A methionine near the end of a target helix lies at the heart of this site, with binder side chains gathered around it. The target is an L-2-amino-thiazoline-4-carboxylic acid hydrolase-like protein from Actinomycetes, possibly just one domain of it, and the binder is a 64-residue minibinder. All structures here are computed, so every effect on binding is a prediction rather than a measurement.

Target sequence: MEVYRLWWLHDARWYQGVAARYGQDVANEINAEAMRFVATRVGKQVARAHGEPVTDAATLAKLYERCADIMFPNELRDGGVTALDDELLELTMRQNFAVVMVRMAGSLDGYQCPCTEIHAGWSDGLGVTLTENRATGCLRHGDPECRLLMRIAERRG

Starting binder: LILEIMDVMNQYGDAAAPKLSNEERMDKADEFGLLTLYAVESGSEEVSRAVLDEAEAQLAELRA

That methionine is the target's Met104, part of a nonpolar strip with Phe97, Val100 and Met101. The binder's first helix follows this strip, while its second also reaches the target's Arg5, Trp8, Leu9 and Arg13. Each candidate carries one change and is compared with the baseline, the best design so far.

We begin with R25E, which underperforms in silico. Arg25, in the binder's second helix, hydrogen-bonds to the backbone of target Arg103 and Met104 and touches Ala105 and Gly106. Glutamate keeps only the Ala105 contact. Backbone carbonyls at the end of a helix welcome a positive hydrogen-bond donor, a role that a carboxylate presumably cannot fill.

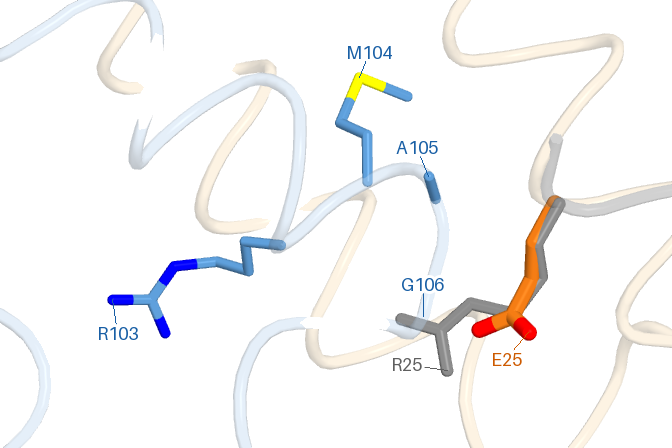
R25E near target Arg103, Met104, Ala105 and Gly106, with the old side chain gray, the new one orange and target residues blue. Only one of the repeated predictions is pictured each time, with dashes for its possible hydrogen bonds; the text counts only contacts that most of the models share.

N10W, in the first helix, comes out behind in the prediction. The binder's Asn10 rests against target Val100 and Arg103; tryptophan retains both and extends to Val99 and Leu108. The contacts do not explain the setback, but they show that touching more of the target need not help.

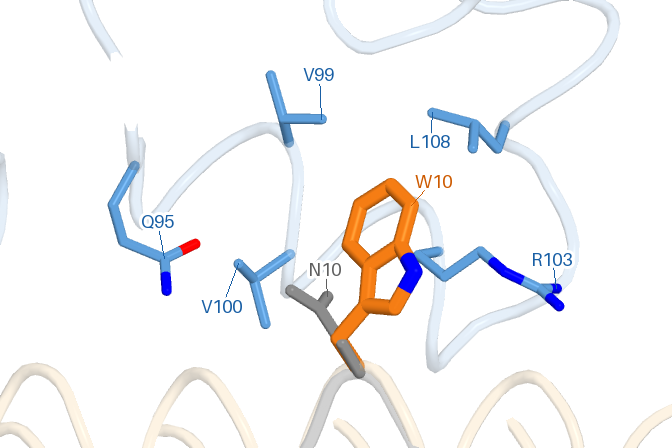
N10W with target Val99, Val100, Arg103 and Leu108.

With R25S, the design underperforms in silico. Serine, like glutamate, touches only target Ala105 and gives up the arginine's backbone hydrogen bonds. Since a neutral replacement also suffers, negative charge is unlikely to be the whole story: arginine's reach and donor groups seem to matter.

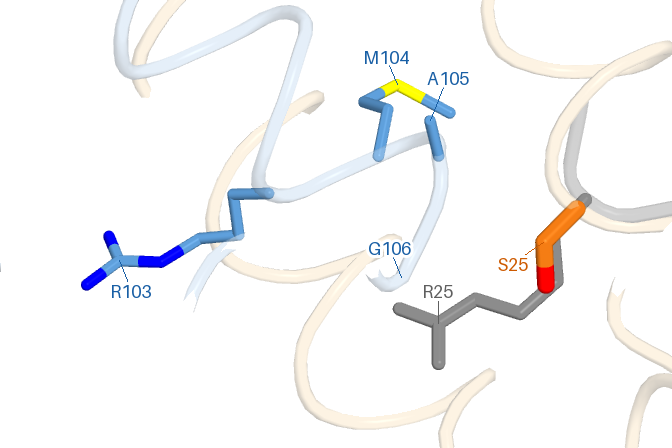
R25S beside target Arg103, Met104, Ala105 and Gly106.

A29S finishes about level with the baseline. Ala29, in the binder's second helix, sits against target Met104 and Ala105. Serine preserves that fit and adds a hydrogen bond to the backbone of target Met101, perhaps only repaying the cost of taking its hydroxyl out of water.

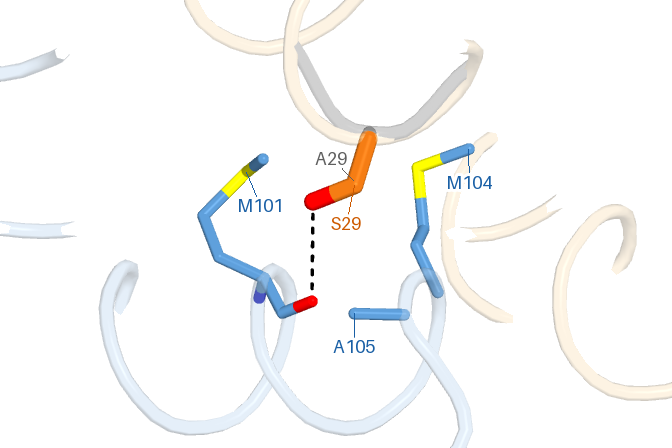
A29S among target Met101, Met104 and Ala105.

Y12D comes out far behind in the prediction. Tyr12, in the binder's first helix, lies against target Met104, whereas the aspartate version cannot be placed on the target reliably. Its contacts are therefore unknown, though a short, charged group is plausibly a poor substitute for a ring covering a methionine.

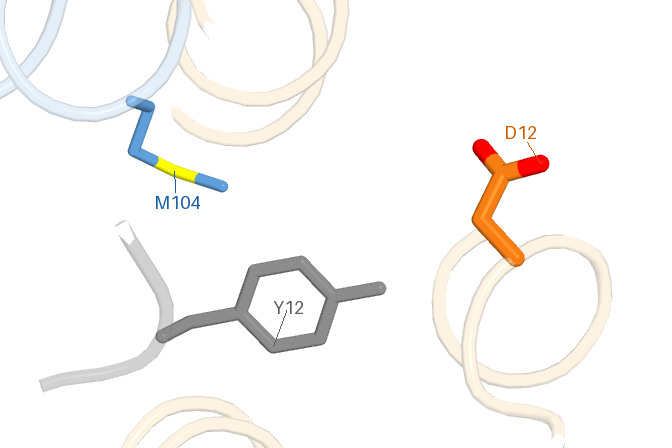
Y12D, overlaid on the earlier design's pose, next to target Met104.

G13A outperforms the baseline in silico. The binder's Gly13 only grazes target Arg103 and Met104, while alanine makes steady contact with both. The added methyl probably fills a small gap, and alanine also favors a helix more than glycine does. Ala13 is carried forward.

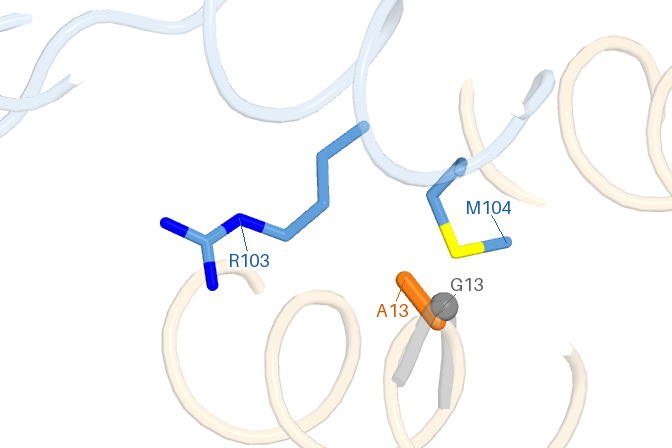
G13A facing target Arg103 and Met104.

A13V then underperforms by a wide margin in silico. Valine meets the same target residues as alanine, Arg103 and Met104, but the binder's Asn10 loses touch with Arg103. The gap apparently has room for a methyl and little more, and valine's branching close to the backbone also suits helices poorly.

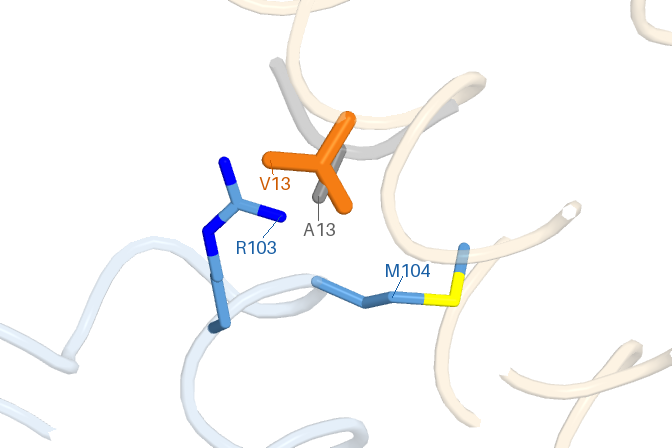
A13V against target Arg103 and Met104.

The prediction puts M6W far behind. Met6, in the binder's first helix, nestles among target Leu76, Gln95, Phe97 and Val100. Tryptophan keeps these neighbors and adds Asn96, but the binder's Val40 parts from Leu76. A broad, rigid ring may crowd a hollow that a flexible chain fits comfortably.

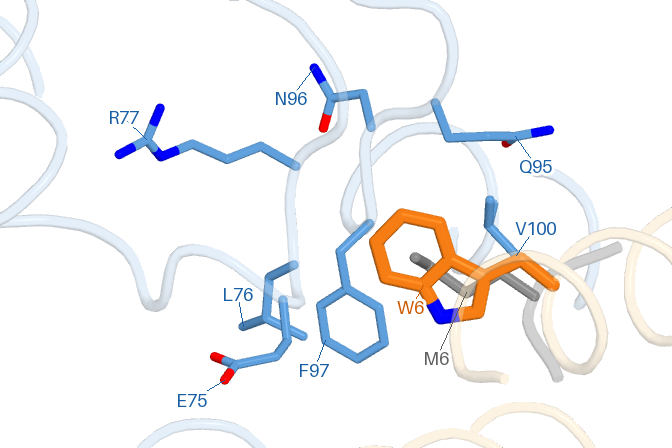
M6W surrounded by target Leu76, Gln95, Asn96, Phe97 and Val100.

For M6Q, the prediction is roughly a tie, and methionine stays. Glutamine still meets target Gln95, Phe97 and Val100, and trades methionine's nonpolar contact with Leu76 for a hydrogen bond to its backbone. The two side chains are similar in length and flexibility, suggesting that shape counts here and that polarity is acceptable when it finds a partner.

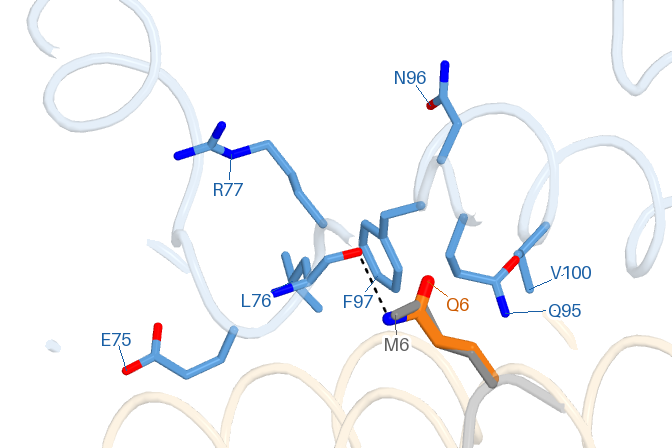
M6Q with target Leu76, Gln95, Phe97 and Val100.

Y38D underperforms in silico. Tyr38, in the binder's second helix, leans on target Arg5. Aspartate forms a salt bridge with that arginine instead, and the binder's Leu34 loses its contact with it. An exposed ion pair competes with water, and Arg5 already pairs with the binder's Glu41 in the baseline, so the ring may be worth more than another charge.

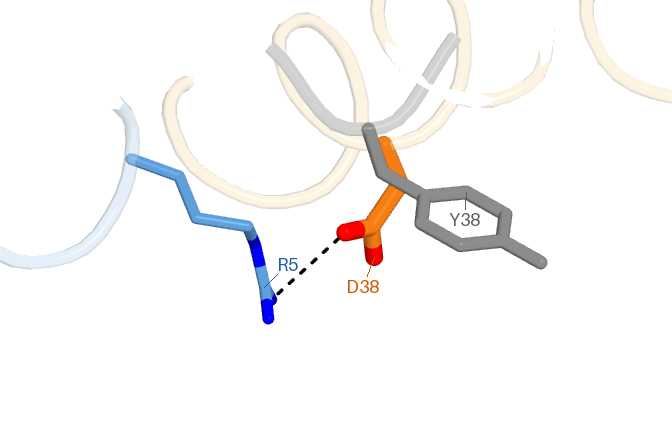
Y38D alongside target Arg5.

R25F leaves the design far behind in the prediction. In this baseline, the binder's Arg25 hydrogen-bonds to the backbone of target Arg103 and touches Ala105. Phenylalanine, which has no donor group, contacts Met104 and Ser107 instead. Contacts shift elsewhere too, and the salt bridge from binder Asp27 to target Arg13 disappears. The ring likely unsettles the pose on top of removing the hydrogen bond.

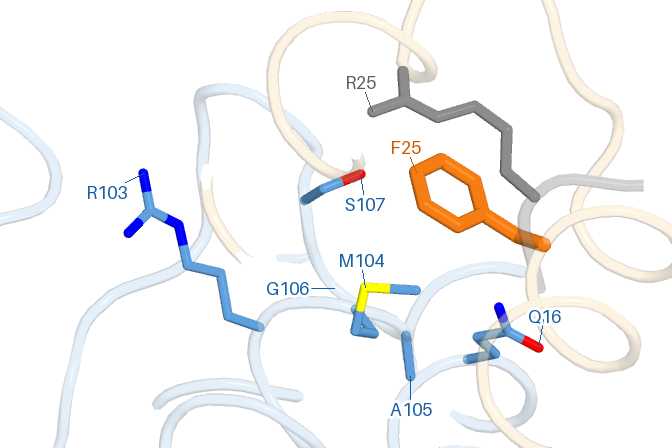
R25F near target Arg103, Met104, Ala105 and Ser107.

L1M comes out ahead in the prediction and joins the baseline. Neither leucine nor methionine at the binder's N-terminus holds a lasting contact with the target. Binder Glu41 gains a hydrogen bond to the backbone of target Glu2, but that bond also appears with M6Q, which only ties. The contacts leave this gain unexplained.

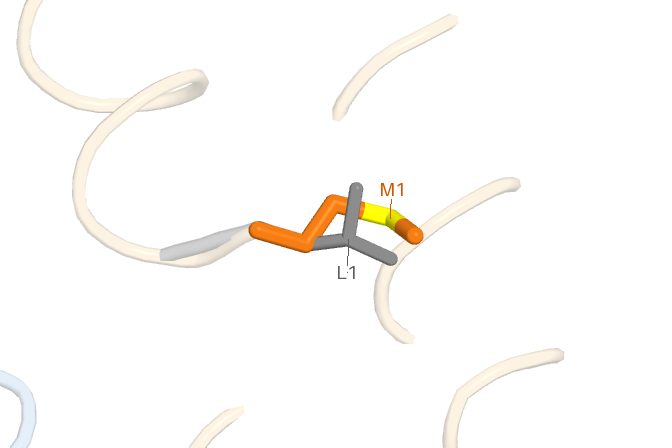
L1M, with no target residue close enough to be drawn.

In silico, A29W underperforms badly. Where the binder's alanine touches target Met104 and Ala105, tryptophan also reaches Ala12, Arg13 and Met101, hydrogen-bonding to the last one's backbone. Meanwhile binder Met9 loses target Met101, binder Arg25 loses target Ala105, and the Asp27 salt bridge breaks. Since serine is tolerated here, bulk is the likely problem.

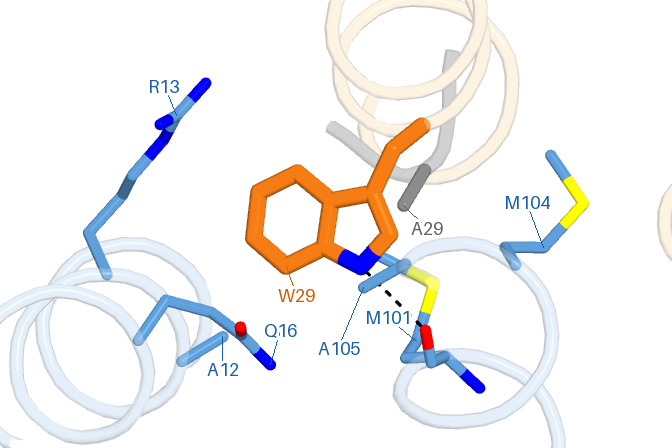
A29W among target Ala12, Arg13, Met101, Met104 and Ala105.

M6Q, applied now to the baseline containing L1M, again comes out about even in the prediction and is not kept. As before, glutamine hydrogen-bonds to the backbone of target Leu76 while holding methionine's contacts with Gln95, Phe97 and Val100. The repeat supports the idea that either slender side chain can serve.

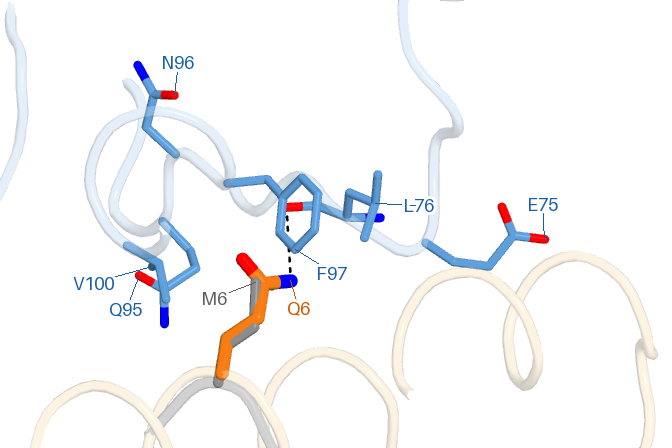
M6Q in the newer baseline, with target Leu76, Gln95, Phe97 and Val100.

Y12W performs much like the baseline in silico, so tyrosine remains. Either ring on the binder covers target Met104. Set beside the aspartate result, this suggests that the position needs a broad nonpolar face, with no special requirement for tyrosine's hydroxyl.

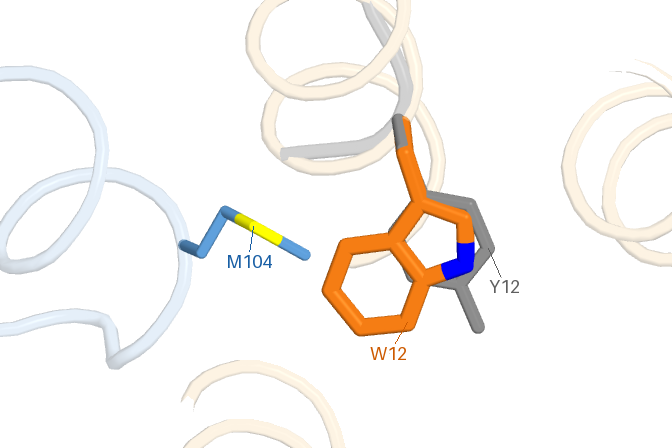
Y12W beside target Met104.

A55I outperforms in silico and is carried forward. This position lies in the binder's third helix, where neither alanine nor isoleucine steadily touches the target. Binder Arg25 regains its hydrogen bond to the backbone of target Met104, but it does so in the two preceding ties as well. Better packing within the binder is one possible explanation, which the interface contacts cannot confirm.

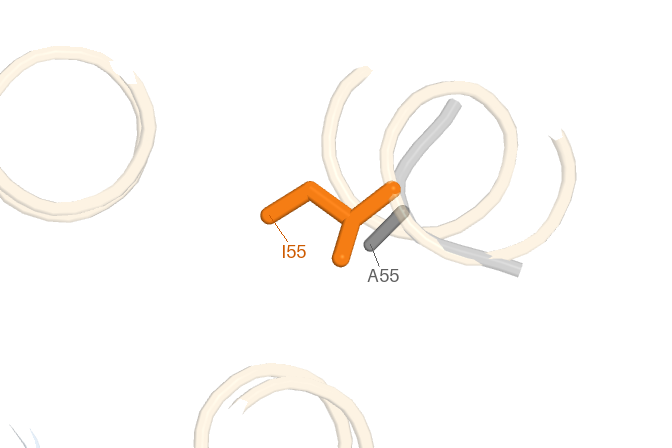
A55I, with no target residue within drawing range.

With M9S, the candidate comes out behind in the prediction. Met9, in the binder's first helix, spans target Val100, Met101 and Met104, which serine scarcely reaches. Binder Phe32 picks up a contact with Met101, apparently too little to replace a long nonpolar chain across this strip.

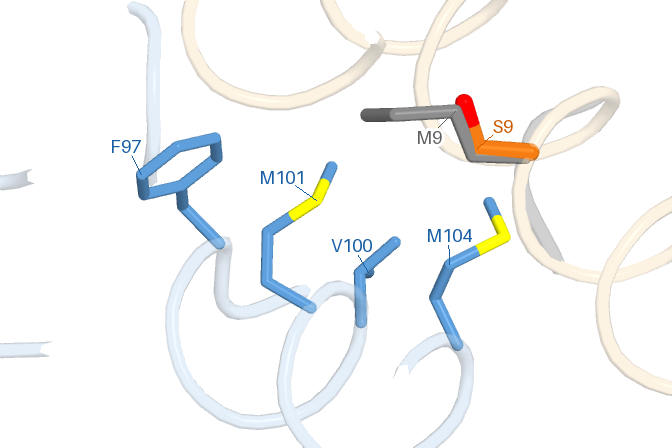
M9S opposite target Val100, Met101 and Met104.

N22S makes no appreciable difference in silico and is not kept. Asn22, in the binder's second helix, only brushes target Ala105, and serine has no persistent target contact. Such a peripheral residue probably contributes little in either form.

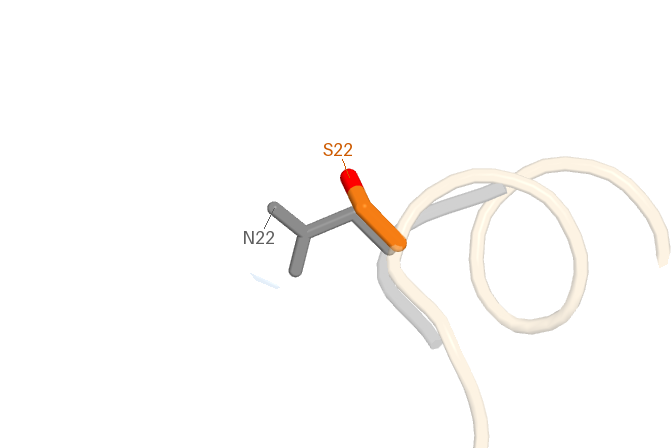
N22S, with no target residue near enough to appear.

The best design overall combines L1M, G13A and A55I. It comes out far ahead of the starting binder in the prediction, with a confidently modeled interface. Of those changes, only G13A lies directly against the target.

Final binder: MILEIMDVMNQYADAAAPKLSNEERMDKADEFGLLTLYAVESGSEEVSRAVLDEIEAQLAELRA

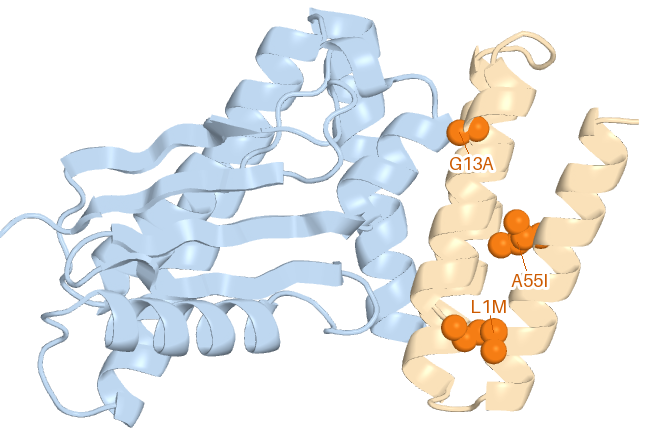
The final complex, with the target pale blue, the binder pale orange and the side chains that differ from the start as orange spheres.

What the predictions favor for this target is a close nonpolar fit around its Met104. On the binder, that means a long hydrophobic side chain at position 9, an aromatic ring at 12, alanine at 13 and a small residue, alanine or serine, at 29. Position 6 suits a slender, flexible methionine or glutamine between target Leu76 and Phe97. At the edges, arginine at 25 is preferred for donating hydrogen bonds to the backbone at the target helix's end, and tyrosine at 38 is preferred to aspartate against target Arg5.

The modeled interface also keeps binder Leu34 and Leu37 against target Trp8, and salt bridges from binder Asp14 to target Arg103, Asp27 and Asp30 to Arg13, and Glu41 to Arg5, although no candidate changes these residues. The predictions argue against tryptophan at binder positions 6, 10 and 29, valine at 13, short polar replacements at 9 and 12, and glutamate, serine or phenylalanine at 25. They favor side chains that fit the available space over those that merely touch more of the target.